# Mutations in a minibinder against Toxin

The target is a protein designated Toxin.

Target sequence: MSTKAIVKSFLQELKQIIKTWDIFFVNRPKNSVQDLADLGITANSRKEIIAQLEIEDYCEGPLPETQFNGKELWIFGKIIKKQEVYIKLTISSATNNAICISFHKAEHPMEFPFKQEIEKL

Starting binder sequence: NNNLSKEERIAKYYDLLFNDMIAIFAILKGIFGESQLKAAHRVIQDVNDKAEPETLEDVLKSAKEMIDKLIELKEKHDEEEKLQ

Computed backbone of the complex, before any changes:
């Protein structure tokens, strides 16, 4: 299965889980929603942004997940008002819950492997 | 060294509390209906978002708060059903 197909499969599973049981957000100092206020992002809008992720938003994964009993780590990015926003996700293998591990302004430039395919068209 | 150890320990407490929240929610699946489950999600996520655990005792106190609020939610729902 190609990397692009694996990303599509993850996003389909993620979106179905969010629709059914919502998504849980890890509370860490880096994930303060208040730090995103200048982008117009609220606590509720984080869920909407994640629910609308597409393959073009993919950055990296699958990677090993060791802290939340997740299947794999997946890293996505969104560009909002010219700011890259770092989004790290997993799905719990024990409970099948969607988990947002990270949602904060990117600290380093992000790479979008599938976004350049669209620009070539 | 001490700064890295303290920061890692605090991050571990945040993660431990999050895992407790997920475990609590997993128990409720199949017991609560969809509307009750959405209310439960909001309650326990809200407790988790406000927590600033610096000790293991803080983690336990926050997990207890989640359970107490879920018990209240269940009792209120059961009382409303009896009035129907």

All structures and binding effects described here are predicted by computation, and none is measured.

## F to M at position 25

In the starting design, the first parent, binder F25 lies against target F24. With M in its place, the predicted hold on the target is looser, and the parent stays. M25 still meets target F24, but hydrogen bonds to target Q67 and N97 disappear elsewhere. A rigid ring may seat the first helix better than a flexible chain.

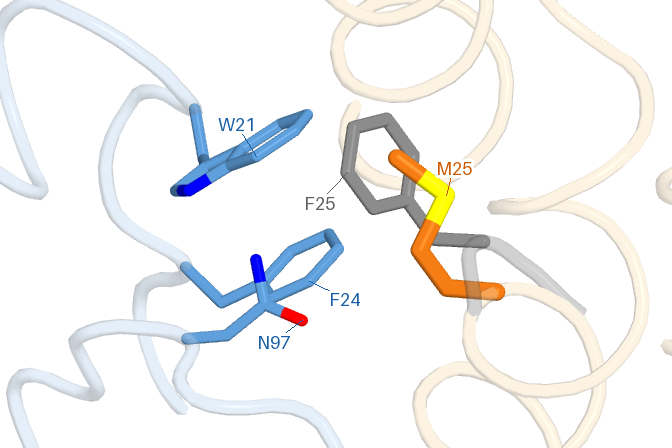
F to M at position 25, with the old side chain gray, the new one orange, and target W21, F24 and N97 blue. Throughout, dashed lines are the polar contacts of just the one model drawn; some don't hold up in repeat predictions, and the text doesn't count them.

## I to D at position 44

Binder I44, on the second helix, also touches target F24. The D variant shows much poorer predicted binding and is dropped. It cannot be placed reliably on the target, plausibly because burying a charge against an aromatic ring is costly.

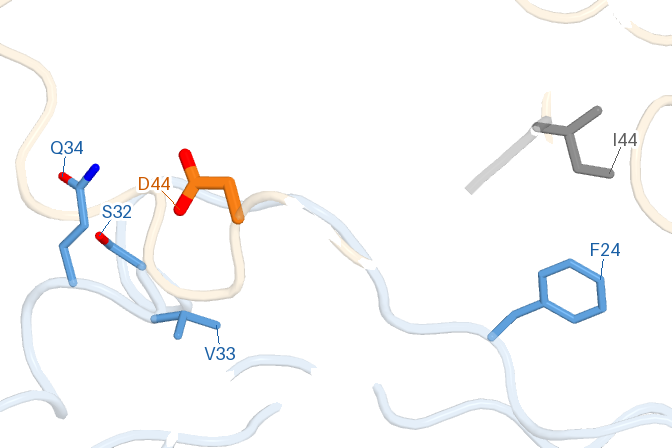
I to D at position 44, overlaid on the parent's pose, with target F24, S32, V33 and Q34.

## N to Y at position 48

Binder N48 hydrogen-bonds through its backbone to target N27. Carrying Y here, the design is predicted to bind more strongly and becomes the parent. Y48 rests on target V26 and bonds to its backbone, while binder D49 bonds to target N27. The larger side chain probably helps by combining nonpolar surface with a polar tip.

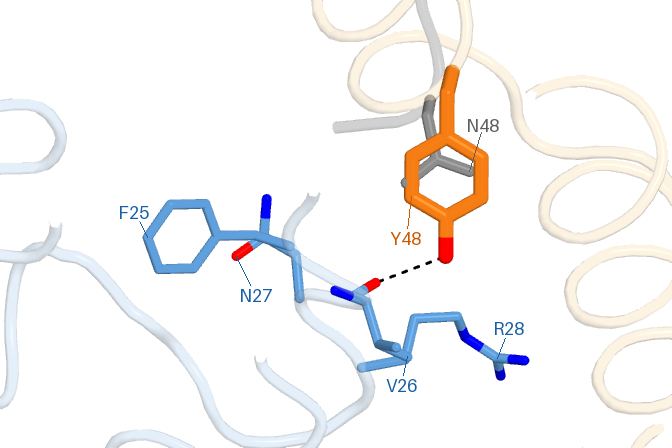
N to Y at position 48, with target F25, V26, N27 and R28.

## F to I at position 18

Binder F18, on the first helix, sits among target F24, V26, F68 and I99. The I variant's modelled grip is looser, so F is retained. I18 reaches only target V26 and F68, suggesting that it is too short to span this hydrophobic patch.

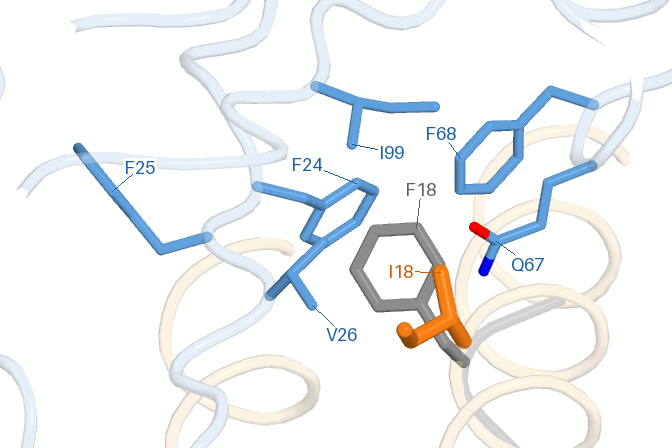
F to I at position 18, with target F24, V26, F68 and I99.

## N to S at position 19

Binder N19 only grazes target Q67 and F68. With S present, predicted binding is diminished, and the parent stays. S19 bonds to the target Q67 backbone and meets target F68, but binder F18 loses target F68 and I99. The lost hydrophobic contact may outweigh the new bond.

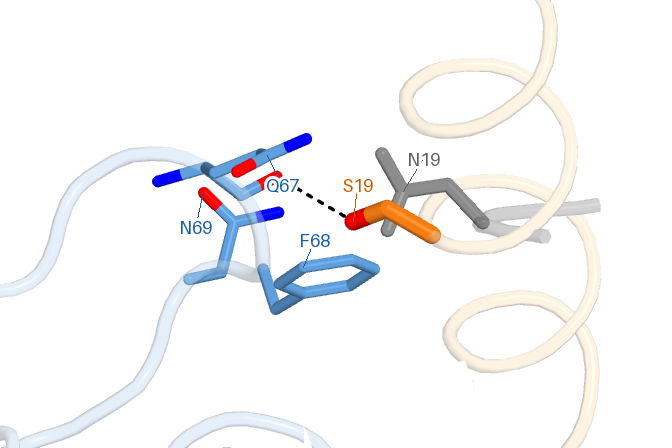
N to S at position 19, with target Q67, F68 and N69.

## I to H at position 44

Binder I44 presents a nonpolar surface to target F24. The mutation to H leaves a far looser predicted hold and is discarded. H44 keeps that contact, but hydrogen bonds to target D22 and N97 vanish elsewhere. Together with the D variant, this suggests that position 44 tolerates polarity poorly.

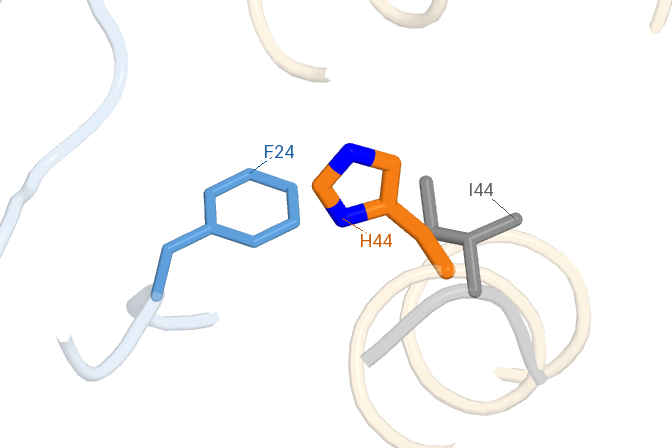
I to H at position 44, with target F24.

## A to G at position 26 and K to E at position 38

Binder A26 touches target T95, and binder K38 bonds to the target K19 backbone. The variant shows much poorer computed binding and is dropped. No reliable bound arrangement emerges. Glycine may destabilize the helix, and the glutamate side chain cannot donate a hydrogen bond, but their effects are not separated.

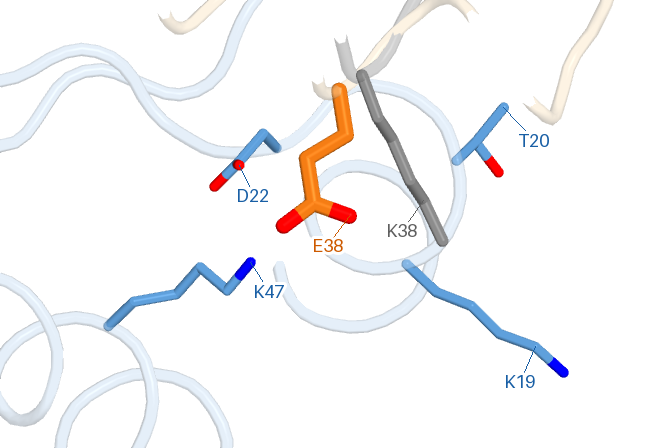
K to E at position 38, overlaid on the parent's pose, with target K19, T20, D22 and K47.

## Y to E at position 14 and F to W at position 18

Binder Y14 leans on target R28, while binder F18 covers the hydrophobic patch. Carrying both mutations, the binder is expected to be far weaker than the parent, which stays. E14 bonds to target N27 in place of the R28 contact, and W18 still covers the patch. Either the lost tyrosine ring or tryptophan's bulk could be responsible.

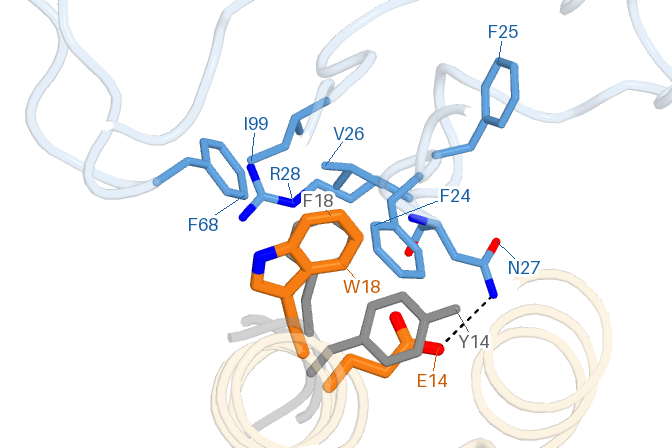
Y to E at position 14 and F to W at position 18, with target F24, V26, N27, R28 and F68.

## M to S at position 21 and I to L at position 22

Binder M21 and I22 both contact target F24, and I22 also reaches target T95 and N97. The variant's predicted grip is much looser, and neither mutation is kept. S21 makes no lasting contact, L22 retains only target F24, and the binder shifts. Thinner hydrophobic cover around that ring may let it slip.

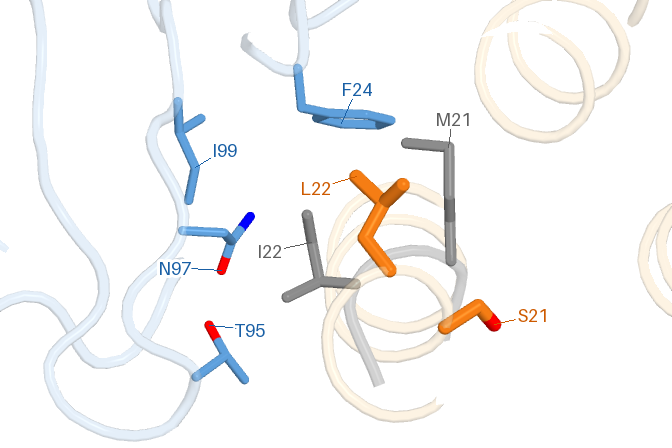
M to S at position 21 and I to L at position 22, with target F24, T95, N97 and I99.

## N to L at position 19

Binder N19 sits at the edge of target Q67 and F68. With L present, predicted binding is enhanced, and this variant becomes the parent. L19 settles against target F68, although binder F18 loses target F68 and I99. A sizeable nonpolar side chain probably suits the target ring better than N or S does.

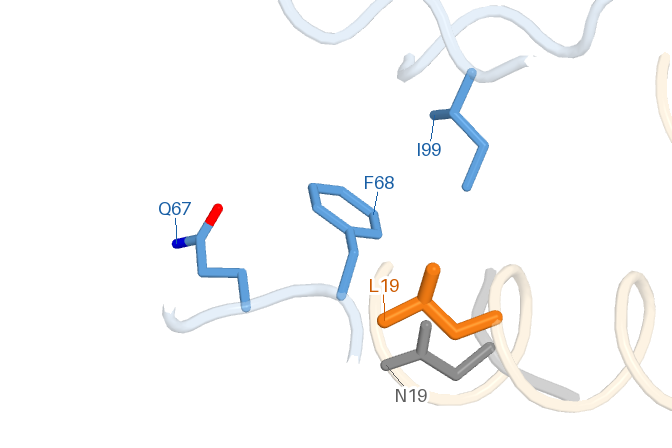
N to L at position 19, with target Q67, F68 and I99.

## A to S at position 11 and L to N at position 19

Binder A11 has no stable partner, while binder L19 contacts target F68. Together the mutations loosen the predicted hold, so the parent stays. S11 merely brushes target R28 and P29, and N19 scarcely reaches target Q67 and F68. Given the preceding variant, losing leucine is the likely cause.

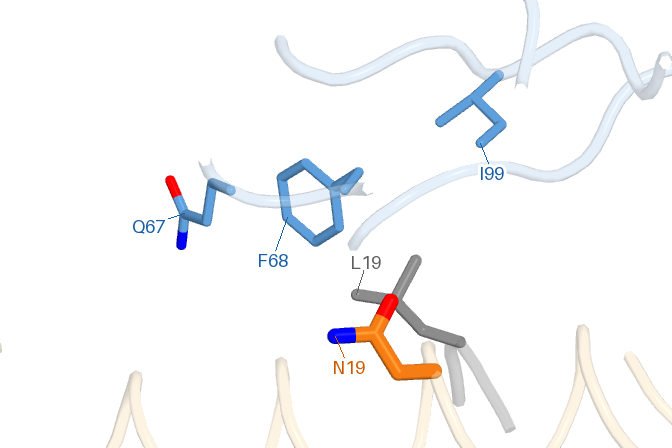
L to N at position 19, with target Q67, F68 and I99.

## A to N at position 11 and A to R at position 63

Neither binder A11 nor A63, on the third helix, steadily engages the target. The variant shows better predicted binding and becomes the parent with both mutations. N11 lies against target R28, binder Y14 regains target N27 and R28, and binder E7 forms a salt bridge with target K30. R63 makes no lasting contact, so closer engagement of this target loop may explain the gain, though neither mutation is tested alone.

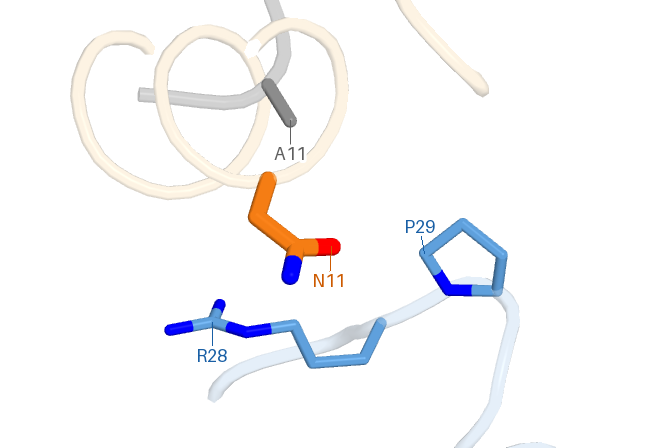
A to N at position 11, with target R28 and P29.

## I to L at position 22 and H to N at position 41

Binder I22 touches target F24, while binder H41 lies along target D22, I23 and F24 and bonds to the I23 backbone. Carrying both mutations, the design is predicted to bind about as well as the parent, which stays. L22 keeps target F24 and N41 keeps the backbone bond, apparently preserving both roles. This hints that serine at position 21 drove the earlier loss involving L22.

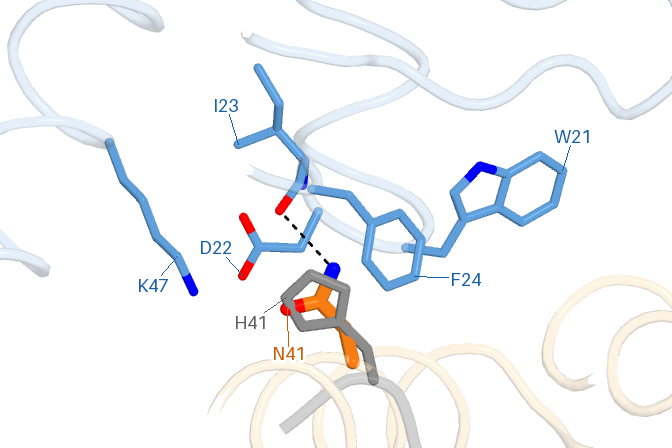
H to N at position 41, with target W21, D22, I23 and F24.

## E to D at position 34 and L to P at position 37

Binder E34 skims target K19 and T20, and binder L37 rests on target W21. The variant's computed grip is looser, and it is dropped. P37 still meets target W21, which D34 just grazes, but binder N11 and Y14 lose target R28. Proline may distort the second helix, although its effect is not isolated.

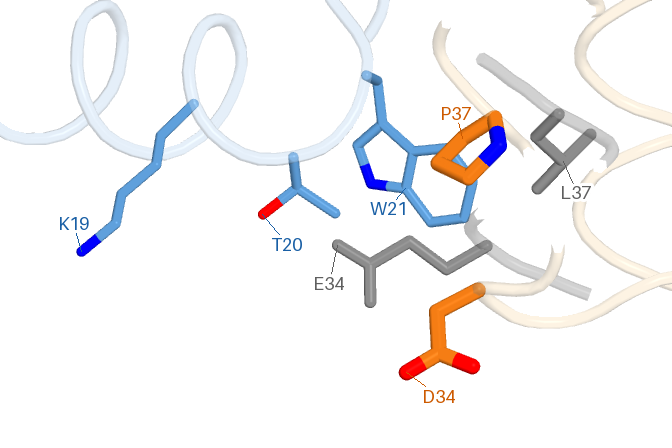
E to D at position 34 and L to P at position 37, with target K19, T20 and W21.

## D to S at position 15 and H to N at position 41

Binder D15 forms a salt bridge with target R28, bonds to target Q67 and touches target F68. Binder H41 bonds to the target I23 backbone. With both mutations present, predicted binding is diminished, and the parent stays. N41 bonds to the backbone of target W21 and I23, whereas S15 disengages. Since N41 is tolerated alongside L22, losing aspartate is the likelier cause.

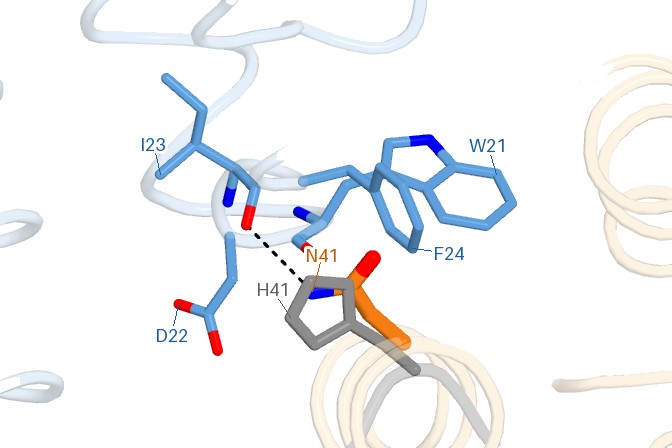
H to N at position 41, with target W21, D22, I23 and F24.

## L to F at position 19

Binder L19 sits against target F68. The mutation to F leaves the predicted hold neither clearly tighter nor looser, and L is retained. F19 meets the same ring, suggesting that either hydrophobic side chain serves, although the salt bridge to target K30 is lost.

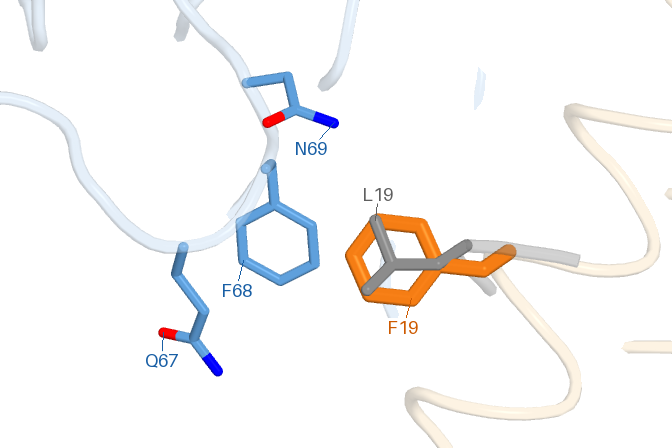
L to F at position 19, with target Q67, F68 and N69.

## F to L at position 18 and Q to I at position 45

Binder F18 spans target F24, F25, V26, F68 and I99, and binder Q45 bonds to the target F25 backbone. The variant shows much poorer modelled binding and is discarded. L18 reaches only target F68, while I45 trades the bond for contact with target F24. Either loss could matter.

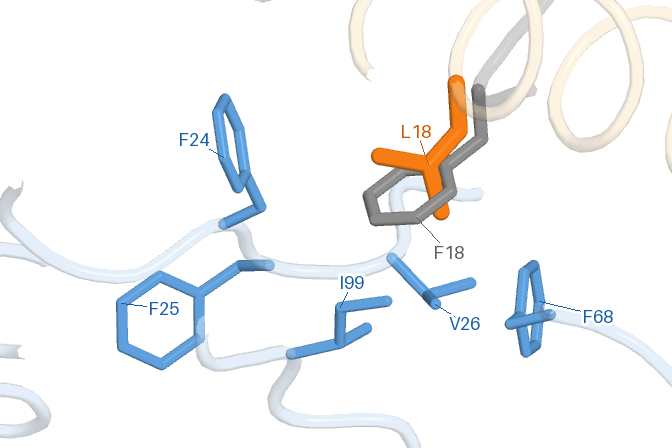
F to L at position 18, with target F24, F25, V26, F68 and I99.

## L to F at position 37 and Q to E at position 45

Binder L37 touches target W21, and binder Q45 both touches and bonds to target F25. Carrying both mutations, the binder is expected to be far weaker than the parent, which stays. F37 keeps target W21, but E45 loses the bond and most contact. Glutamate's inability to donate to a backbone carbonyl may explain this, though the bulk of F37 could contribute.

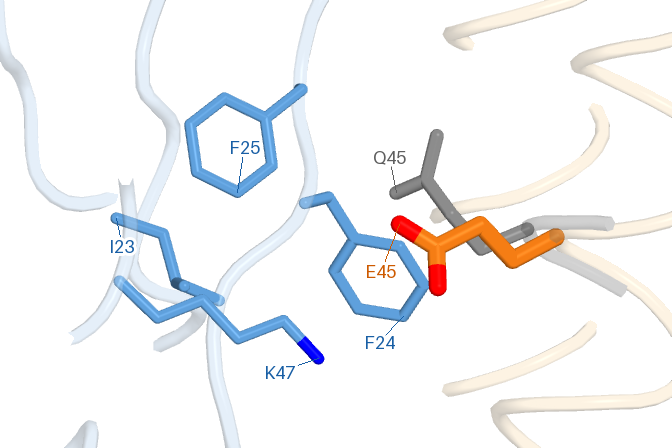
Q to E at position 45, with target I23, F24, F25 and K47.

## D to T at position 15 and L to M at position 19

Binder D15 engages target R28, Q67 and F68, and binder L19 also meets target F68. The variant's predicted grip is looser, and it is dropped. M19 preserves its contact, while T15 loses the salt bridge and hydrogen bond. As with serine there, the missing charge is a plausible but unisolated cause.

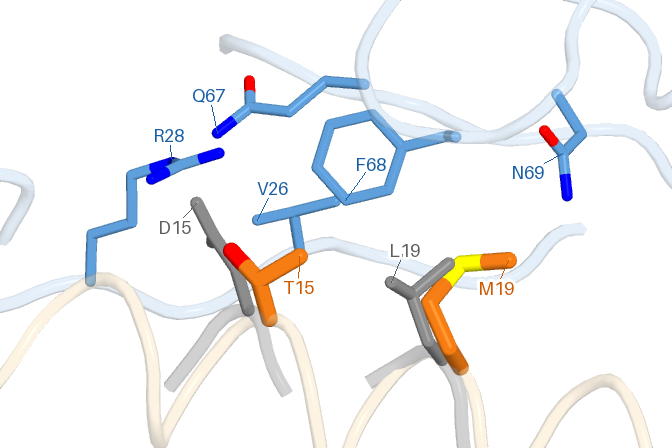
D to T at position 15 and L to M at position 19, with target R28, Q67 and F68.

## The final design and what the target wants

The best design carries N to Y at position 48, N to L at position 19, A to N at position 11 and A to R at position 63. It is predicted to bind far better than the start, with a confidently modelled interface.

Final binder sequence: NNNLSKEERINKYYDLLFLDMIAIFAILKGIFGESQLKAAHRVIQDVYDKAEPETLEDVLKSRKEMIDKLIELKEKHDEEEKLQ

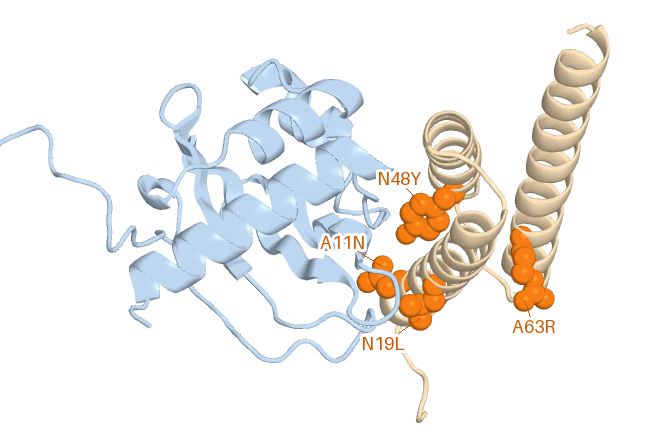
The final complex, with the target pale blue, the binder pale orange and side chains that differ from the start as orange spheres.

The predictions favor a hydrophobic center around target F24, supplied by binder F18, M21, I22, F25 and I44. Single mutations support phenylalanine at binder positions 18 and 25 and a nonpolar residue at 44. Nearby, they favor L or F at position 19 against target F68, and Y at 48 against target V26 and N27.

Around this center, the favored designs bond to the target's backbone through binder K29, K38, H41 and Q45, with N apparently acceptable at 41. They also place acidic D15 and E7 opposite target R28 and K30, with binder N11 and Y14 along the same loop. These preferences are less certain, resting on modelled contacts and paired mutations.

The predictions disfavor polar or smaller side chains in the center, and small polar ones at binder position 19. Paired mutations also caution against removing the charge at 15, losing the hydrogen-bond donors at 38 and 45, or putting glycine or proline into the contacting helices.